The starting design is an antibody Fv set against a (2Fe-2S) ferredoxin domain-containing protein from Eubacteriales. All structures and binding effects described here are model predictions, not experimental findings.

Target: MKFSVCVGSACHVKGSYNVLLTLRQLVEEYSLHDQVEVAQMFCDGECVEGVKVRIDDQEIVSLTGAGTRDFFFEKCGHLIEQQ

Starting design, numbered sequentially along each chain: VH: QVQLQQPGAELVKPGASVKLSCKASGYTITDHEMNWVKQRPGQGLEWIGNIVALFDFINYNERFKSKATLTVDTSSSTAYMQLSSLTSDDSAVYYCARAELLDDKMDYWGQGTLVTVSA VL: EIVMTQAAPSVPVTPGESVSISCRSSKSLLDLDGNTWLYWFLQRPGQSPQLLIYRVSNRFSGVPDRFSGSGSGTAFTLRISRVEAEDVGVYYCLQDYSKEDTFGAGTKLELK

This is the structural model for those sequences.
Amino acid sequence: MKFSVCVGSACHVKGSYNVLLTLRQLVEEYSLHDQVEVAQMFCDGECVEGVKVRIDDQEIVSLTGAGTRDFFFEKCGHLIEQQ
Amino acid sequence: QVQLQQPGAELVKPGASVKLSCKASGYTITDHEMNWVKQRPGQGLEWIGNIVALFDFINYNERFKSKATLTVDTSSSTAYMQLSSLTSDDSAVYYCARAELLDDKMDYWGQGTLVTVSA
Amino acid sequence: EIVMTQAAPSVPVTPGESVSISCRSSKSLLDLDGNTWLYWFLQRPGQSPQLLIYRVSNRFSGVPDRFSGSGSGTAFTLRISRVEAEDVGVYYCLQDYSKEDTFGAGTKLELK
Repeated sequence: MKFSVCVGSACHVKGSYNVLLTLRQLVEEYSLHDQVEVAQMFCDGECVEGVKVRIDDQEIVSLTGAGTRDFFFEKCGHLIEQQ
Repeated sequence: QVQLQQPGAELVKPGASVKLSCKASGYTITDHEMNWVKQRPGQGLEWIGNIVALFDFINYNERFKSKATLTVDTSSSTAYMQLSSLTSDDSAVYYCARAELLDDKMDYWGQGTLVTVSA
Repeated sequence: EIVMTQAAPSVPVTPGESVSISCRSSKSLLDLDGNTWLYWFLQRPGQSPQLLIYRVSNRFSGVPDRFSGSGSGTAFTLRISRVEAEDVGVYYCLQDYSKEDTFGAGTKLELK
């Protein structure tokens, strides 16, 4: 599982930092370093709908800081249960 | 305790370059933003740019993009700003100021470096 | 670029009175998480700027409670109750919503 967080948003870079750090903290909290990668990317898109995150080099979603924890459990909850 | 140490003054010739230092102590320099701010005599504050060493991310005010270059030397805990092609308009006090990544509080400021560009 | 406007270049005040300093932004500073990225700084004569208020209304550590911030969206106010001589200086608002921070031009608080 790989999450690529956009850090070059034109509108609000602090949202990107919040999403990025939250995902990194959750990977550490649940010891998923071998199964989940959190990376940065640059994107040209508008930040109107939130922070863009690419999943496994495929789909792109938009996140708020507040929505990041629920998103993580939606995508990675099965990996936590396998422990 | 947190400190940002800047040289008090720099005297430089027109057309030259100068590299201003901001030595951070009392915290890990990569865990925060470092901001640079210009103030000409009797004038207001102008934000020049910031550098976020943790993410290798640098933002510039468009007006300073060809004038200023921001770097961090993590081994010496020192932030730098190079100003190029100096003119009398560059004569000012230059502050460094750290900010937290998530709260973005410019909570600690250096004392500023007075740059004087004189023929 | 987000333009920050402080319409009054100076505000005279008598010690013990209250004063308000205004700041307007050219765009809303409210993000999708409900945070509003507006800051207030004081620069006393001969000193570096110091943080007073972060995110509209939060006093920074050590700032007296006679300083308060309010506002929303694009219009913001710093209030100073019972002004003291040490409050003299220039007050700047700053936005940190966009990747390029911008300061207002400053409002000088002067004793009558």

Heavy-chain Phe55, Phe57 and Leu102 gather around target Tyr17, on a helix. Heavy-chain Glu33 and Asp104 and light-chain Asp96 form salt bridges with target Lys14, while the first light-chain binding loop lies against target His12, Glu49 and Thr64.

## Trial 1: Phe57Met/Tyr97Ile

Heavy-chain Phe57Met with light-chain Tyr97Ile produces tighter predicted binding than the starting design. Met57 keeps target Val7 and Tyr17 but releases Phe42. Ile97 grazes target Ala10 through Cys11, His12 and Val13, a longer stretch than tyrosine did, and heavy-chain Phe55 gains target Arg24. Neither edit can be credited alone. Both enter the parent, the best design so far.

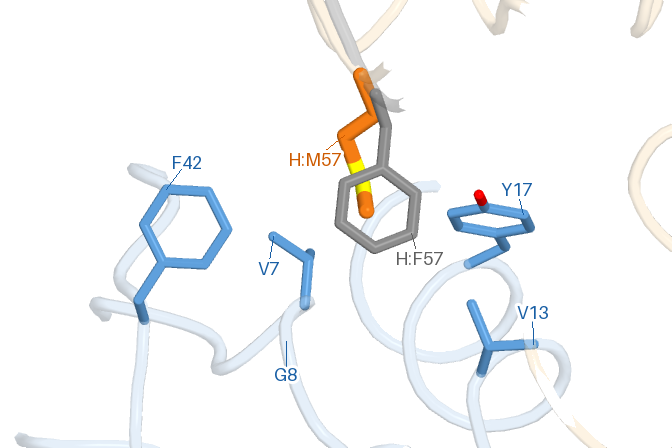
Heavy-chain Phe57Met, old side chain gray and new orange, with target residues including Val7, Tyr17 and Phe42 in blue. Throughout, dashed lines are the polar contacts of just the one model drawn; the text goes by what most predictions agree on, which may be fewer bonds.

## Trial 2: Leu32Val

With light-chain Leu32Val, predicted affinity matches the parent's. Valine retains target His12 and Glu49 and adds Gly50 and Thr64, without evident benefit. Leucine stays.

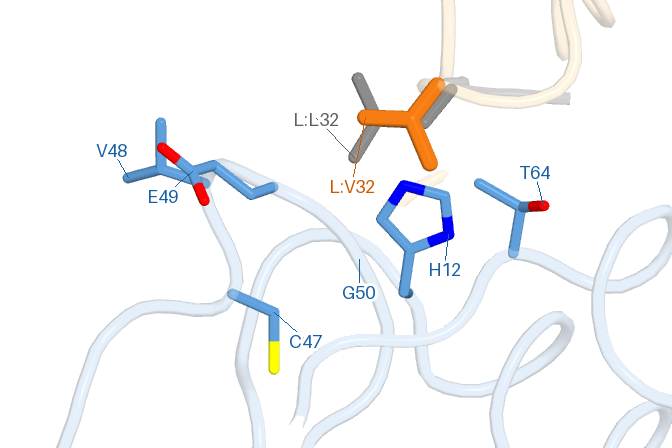
Light-chain Leu32Val beside target His12, Glu49, Gly50 and Thr64.

## Trial 3: Leu32Thr/Ser98Leu

Light-chain Leu32Thr/Ser98Leu enhances modelled binding. Thr32 trades packing against target His12 and Glu49 for a backbone hydrogen bond to His12 and contact with Gly50. Leu98 rests on target His12, where serine only brushed Ala10 and Val13. Light-chain Ile97 and Lys99 gain hydrogen bonds to the target backbone at Val13 and Val7, respectively, suggesting a better seated loop. Both edits are kept.

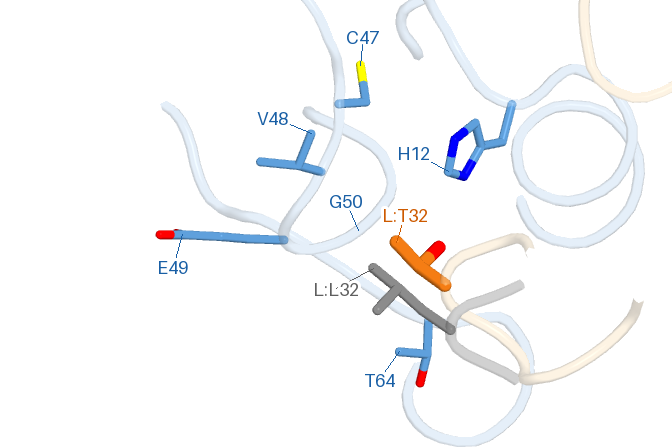
Light-chain Leu32Thr beside target His12, Glu49 and Gly50.

## Trial 4: Glu33Lys/Trp37Tyr

For heavy-chain Glu33Lys with light-chain Trp37Tyr, the prediction is far worse. Glu33 had a salt bridge to target Lys14 and a hydrogen bond to Tyr17. Lysine instead puts two positive charges together, and the binder shifts. Tyr37 still meets target Lys14, so repulsion is the likelier cause, though it is not isolated. The parent stands.

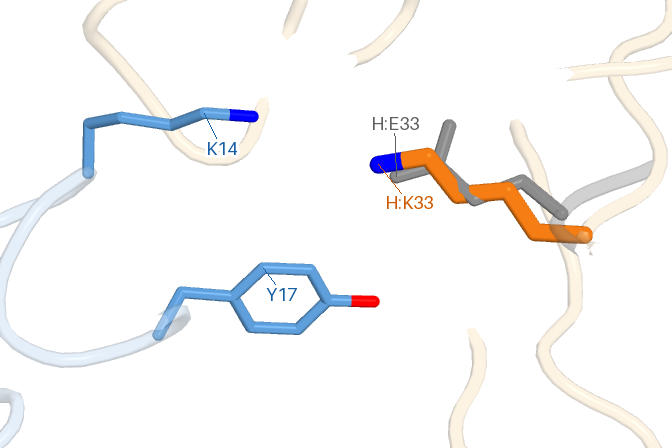
Heavy-chain Glu33Lys near target Lys14 and Tyr17, with the old binder overlaid on the new pose.

## Trial 5: Leu101Glu

Heavy-chain Leu101Glu produces much looser predicted binding and is dropped. Leucine lay against target Tyr17, its backbone hydrogen-bonded to Lys14. The variant cannot be placed reliably, but a charge plausibly suits this aromatic surface poorly.

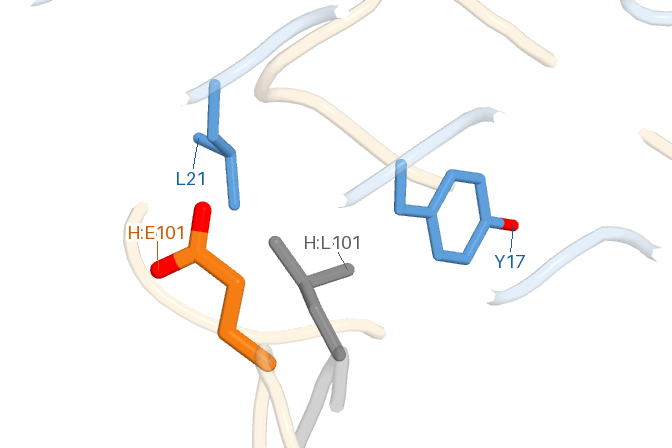
Heavy-chain Leu101Glu overlaid on the parent's pose, near target Tyr17 and Leu21.

## Trial 6: Leu30Ile/Lys99Tyr

With light-chain Leu30Ile/Lys99Tyr, computed affinity decreases. Position 30 loses its faint touch on target His12. Tyr99 gives up lysine's hydrogen bond to the target Val7 backbone and engages His12 and Tyr17. The binder moves, and heavy-chain Glu33 loses its salt bridge to target Lys14. Neither edit is kept.

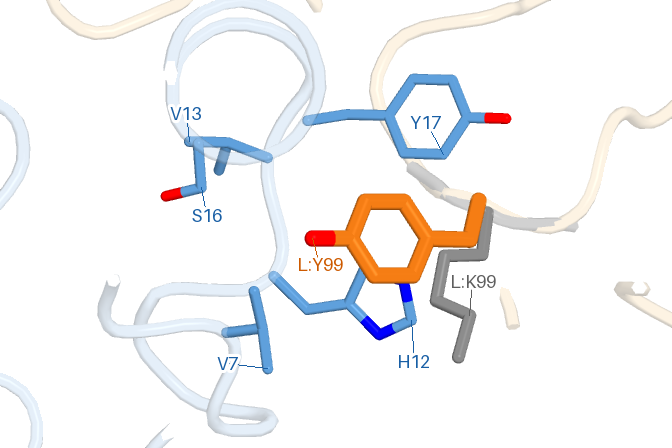
Light-chain Lys99Tyr near target Val7, His12 and Tyr17, with the old binder overlaid on the new pose.

## Trial 7: Trp37Glu

Predicted binding is enhanced by light-chain Trp37Glu, which joins the parent. Tryptophan pressed against target Lys14, whereas glutamate scarcely reaches it. The gain may reflect favorable charge or room for neighbors to settle: light-chain Asp33 now hydrogen-bonds to target Asn18, and heavy-chain Glu33 and Leu101 add packing against target Tyr17 and Leu21, respectively.

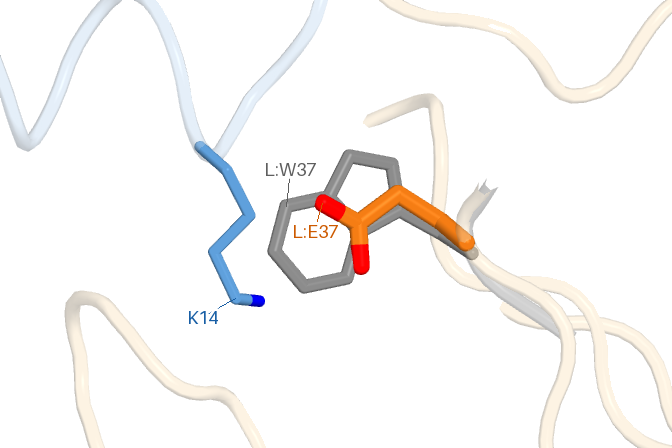
Light-chain Trp37Glu beside target Lys14.

## Trial 8: Phe55Thr

The computed verdict on heavy-chain Phe55Thr is far worse. Phenylalanine spanned target Tyr17, Leu20, Leu21 and Arg24, with a backbone hydrogen bond to Gln40. Small, polar threonine probably cannot cover this patch, although no dependable structure emerges. Phenylalanine stays.

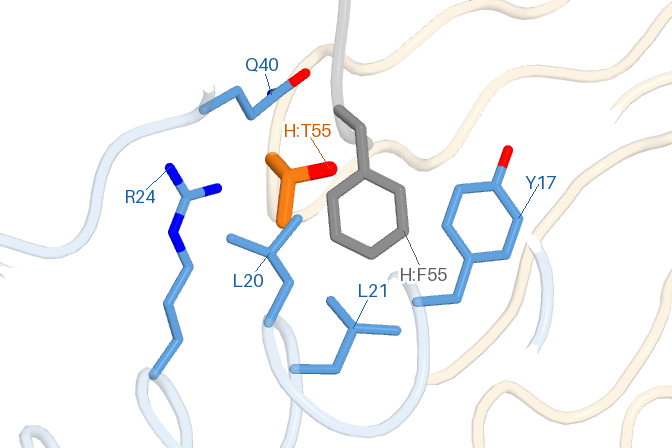
Heavy-chain Phe55Thr with target Tyr17, Leu20, Leu21, Arg24 and Gln40.

## Trial 9: Thr32His

Light-chain Thr32His produces predicted binding equivalent to the parent's. Histidine preserves the backbone hydrogen bond to target His12 and contact with Gly50, exchanging Val48 and Glu49 for His12 and Cys47 as packing partners. New heavy-chain backbone bonds to target Lys14 bring no net advantage, and threonine remains.

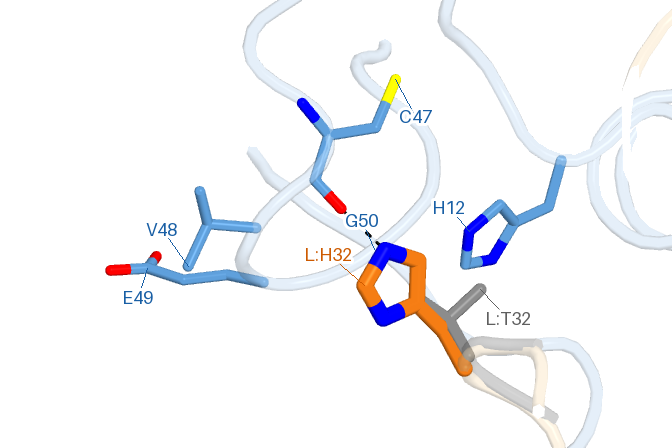
Light-chain Thr32His beside target His12 and Cys47 through Gly50.

## Trial 10: Phe55Tyr

With heavy-chain Phe55Tyr, expected affinity falls sharply. The ring still meets target Leu20, Leu21 and Arg24 but loses Tyr17, and heavy-chain Leu54 loses its backbone hydrogen bond to target Arg24. The added hydroxyl seems hard to accommodate on this largely nonpolar patch. The edit is discarded.

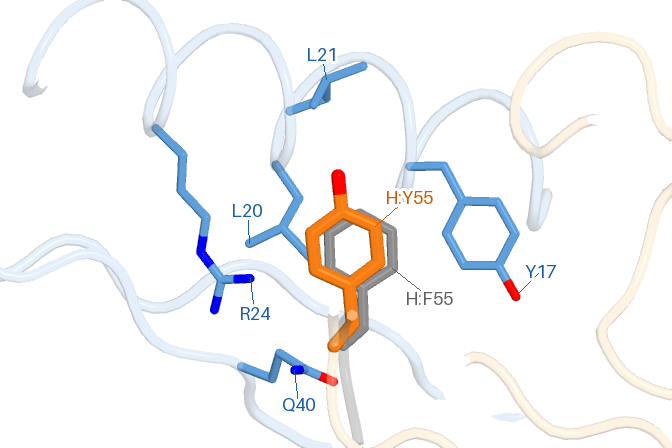
Heavy-chain Phe55Tyr with target Tyr17, Leu20, Leu21 and Arg24.

## Trial 11: Leu30Phe

Modelled binding is essentially unaffected by light-chain Leu30Phe. Either side chain only skims target His12, suggesting a peripheral position. Despite contacts gained elsewhere, the parent stands.

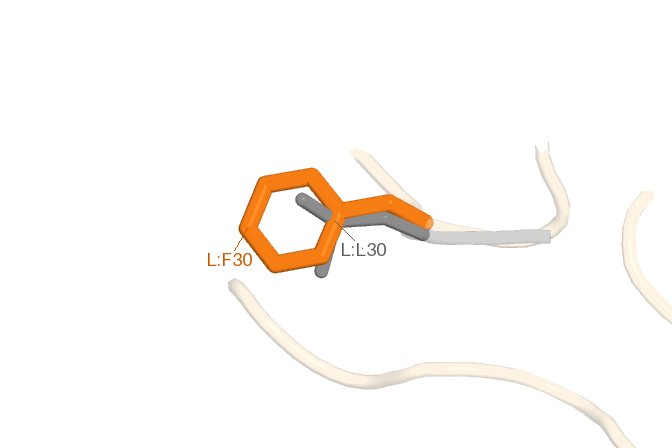
Light-chain Leu30Phe, with no target residue near enough to draw.

## Trial 12: Asp104Gly

In a word, the prediction for heavy-chain Asp104Gly is better. Glycine surrenders aspartate's salt bridge and packing with target Lys14, but light-chain Glu37 now lies against that lysine and light-chain Asp96 gains a backbone hydrogen bond to it. Removing one of several nearby acids may let the others fit more closely. The edit carries forward.

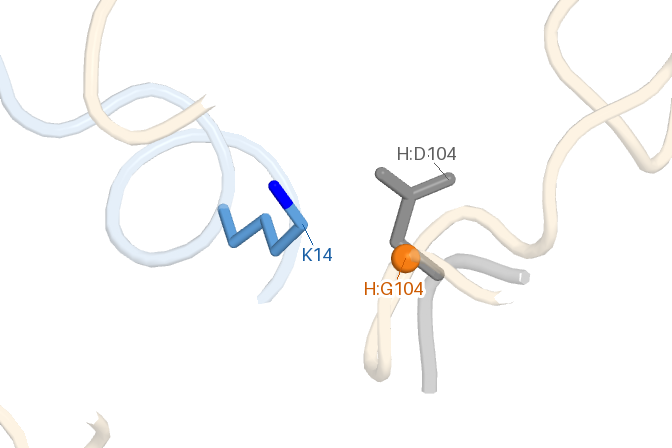
Heavy-chain Asp104Gly beside target Lys14.

## Trial 13: Phe55Val

Heavy-chain Phe55Val produces looser predicted binding and is set aside. Valine holds target Tyr17, Leu20 and Leu21 but misses Arg24, while heavy-chain Glu33 and Met57 lose target Tyr17. Its nonpolar character may explain why it costs less than threonine or tyrosine did.

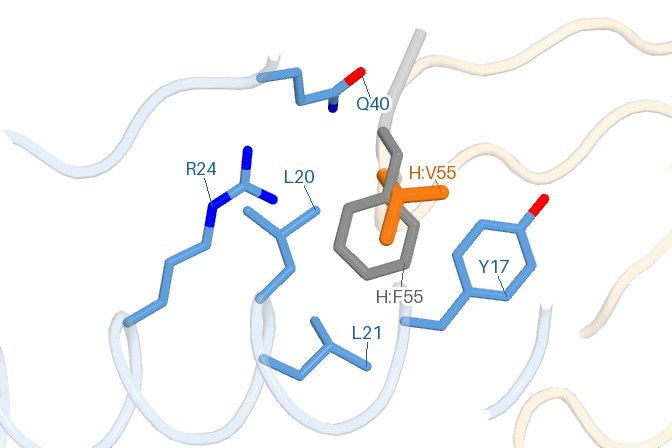
Heavy-chain Phe55Val with target Tyr17, Leu20, Leu21 and Arg24.

## Trial 14: Thr32Ser/Lys99Arg

With light-chain Thr32Ser/Lys99Arg, modelled affinity decreases. Both positions retain their hydrogen bonds, but Ser32 loses target Val48 and Glu49, and Arg99 loses target Gly8 and Ser9. Reduced packing at either could be responsible, and neither edit is kept.

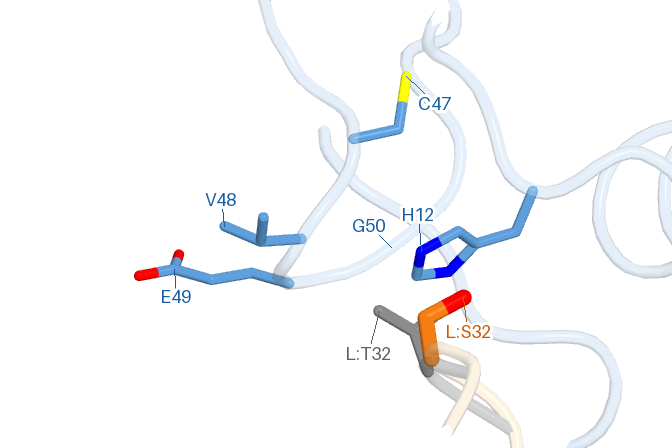
Light-chain Thr32Ser beside target His12, Val48, Glu49 and Gly50.

## Trial 15: Phe55Gln/Glu37Ile

Heavy-chain Phe55Gln with light-chain Glu37Ile greatly diminishes predicted binding. The pair removes both the ring covering the target helix and an acid beside target Lys14. No trustworthy arrangement emerges to show which matters more, and the parent is retained.

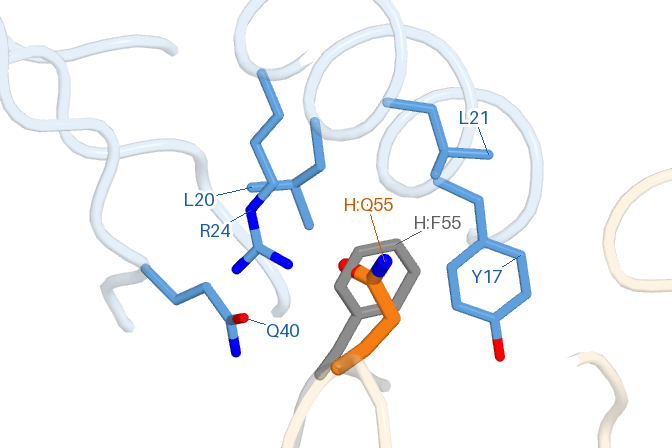
Heavy-chain Phe55Gln overlaid on the parent's pose, near target Tyr17, Leu20, Leu21 and Arg24.

## Trial 16: Thr32Leu

The light-chain reversion Thr32Leu is predicted to be worse. Leucine keeps the backbone hydrogen bond to target His12, adds packing with His12 and Cys47, and loses Glu49. These contacts do not clearly explain the decline, though a polar side chain may suit the site better. Threonine stays.

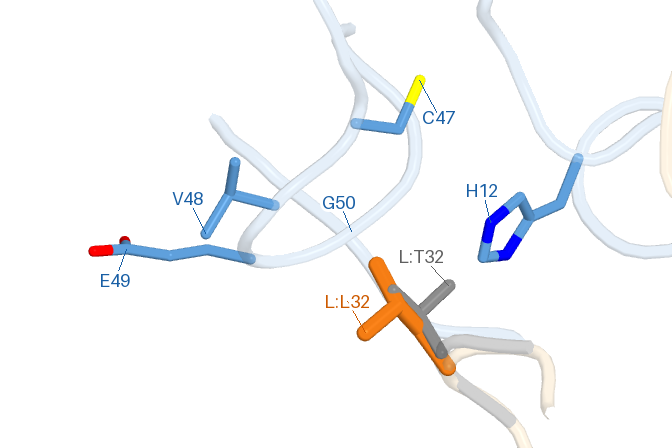
Light-chain Thr32Leu beside target His12 and Cys47 through Gly50.

## Trial 17: Leu102Asp/Asp103Tyr

Heavy-chain Leu102Asp/Asp103Tyr produces much looser computed binding and is not adopted. Leu102 covered target Tyr17, Asn18 and Leu21, whereas aspartate merely grazes Lys14, as binder position 103 does before and after. Lost hydrophobic packing is the likely cause, although the edits are not tested separately.

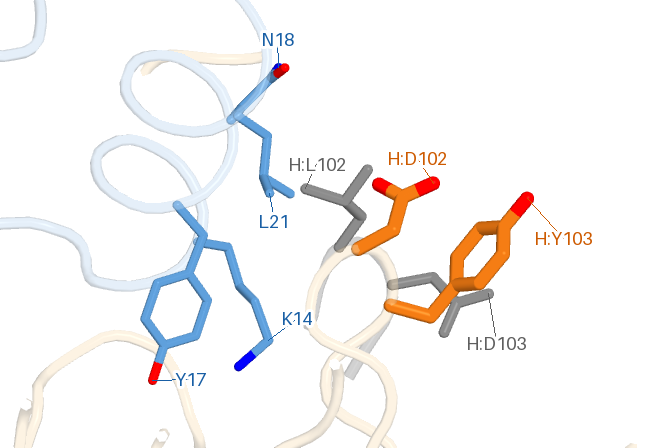
Heavy-chain Leu102Asp/Asp103Tyr with target Lys14, Tyr17, Asn18 and Leu21.

## The resulting design and the target's preferences

The best design comes from trial 12 and is predicted to bind far better than the start, with a confidently modelled interface. It carries heavy-chain Phe57Met/Asp104Gly and light-chain Leu32Thr/Trp37Glu/Tyr97Ile/Ser98Leu.

Final design: VH: QVQLQQPGAELVKPGASVKLSCKASGYTITDHEMNWVKQRPGQGLEWIGNIVALFDMINYNERFKSKATLTVDTSSSTAYMQLSSLTSDDSAVYYCARAELLDGKMDYWGQGTLVTVSA VL: EIVMTQAAPSVPVTPGESVSISCRSSKSLLDTDGNTELYWFLQRPGQSPQLLIYRVSNRFSGVPDRFSGSGSGTAFTLRISRVEAEDVGVYYCLQDILKEDTFGAGTKLELK

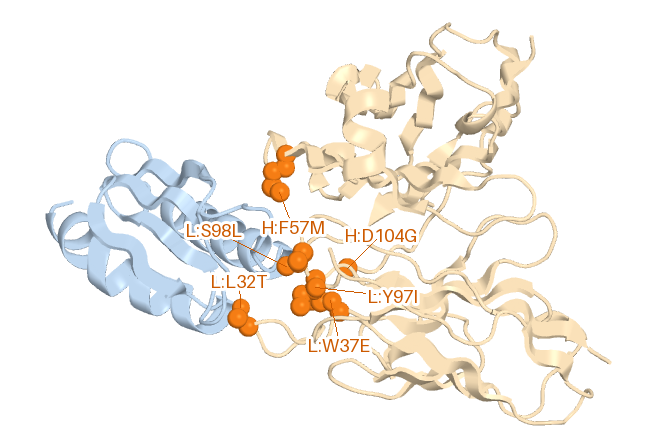
The final complex, target pale blue and binder pale orange, with side chains changed from the start as orange spheres.

The predictions favor nonpolar cover for the target helix around Tyr17 and Leu21, supplied by heavy-chain Phe55, Met57, Leu101 and Leu102. Position 55 does best with phenylalanine, and even tyrosine is a poor substitute. Around target Lys14, they favor acids at heavy-chain 33 and light-chain 37 and 96, but glycine over a further acid at heavy-chain 104.

Along the target stretch from Val7 to Val13, the favored design combines backbone hydrogen bonds with close packing, using polar Thr32 (or histidine), aliphatic Ile97 and Leu98, and Lys99, all light-chain residues. The changes to avoid are smaller or more polar residues at heavy-chain 55, an acid at heavy-chain 101 and, judging from paired edits, an acid at heavy-chain 102, a positive charge at heavy-chain 33, or tyrosine or arginine at light-chain 99.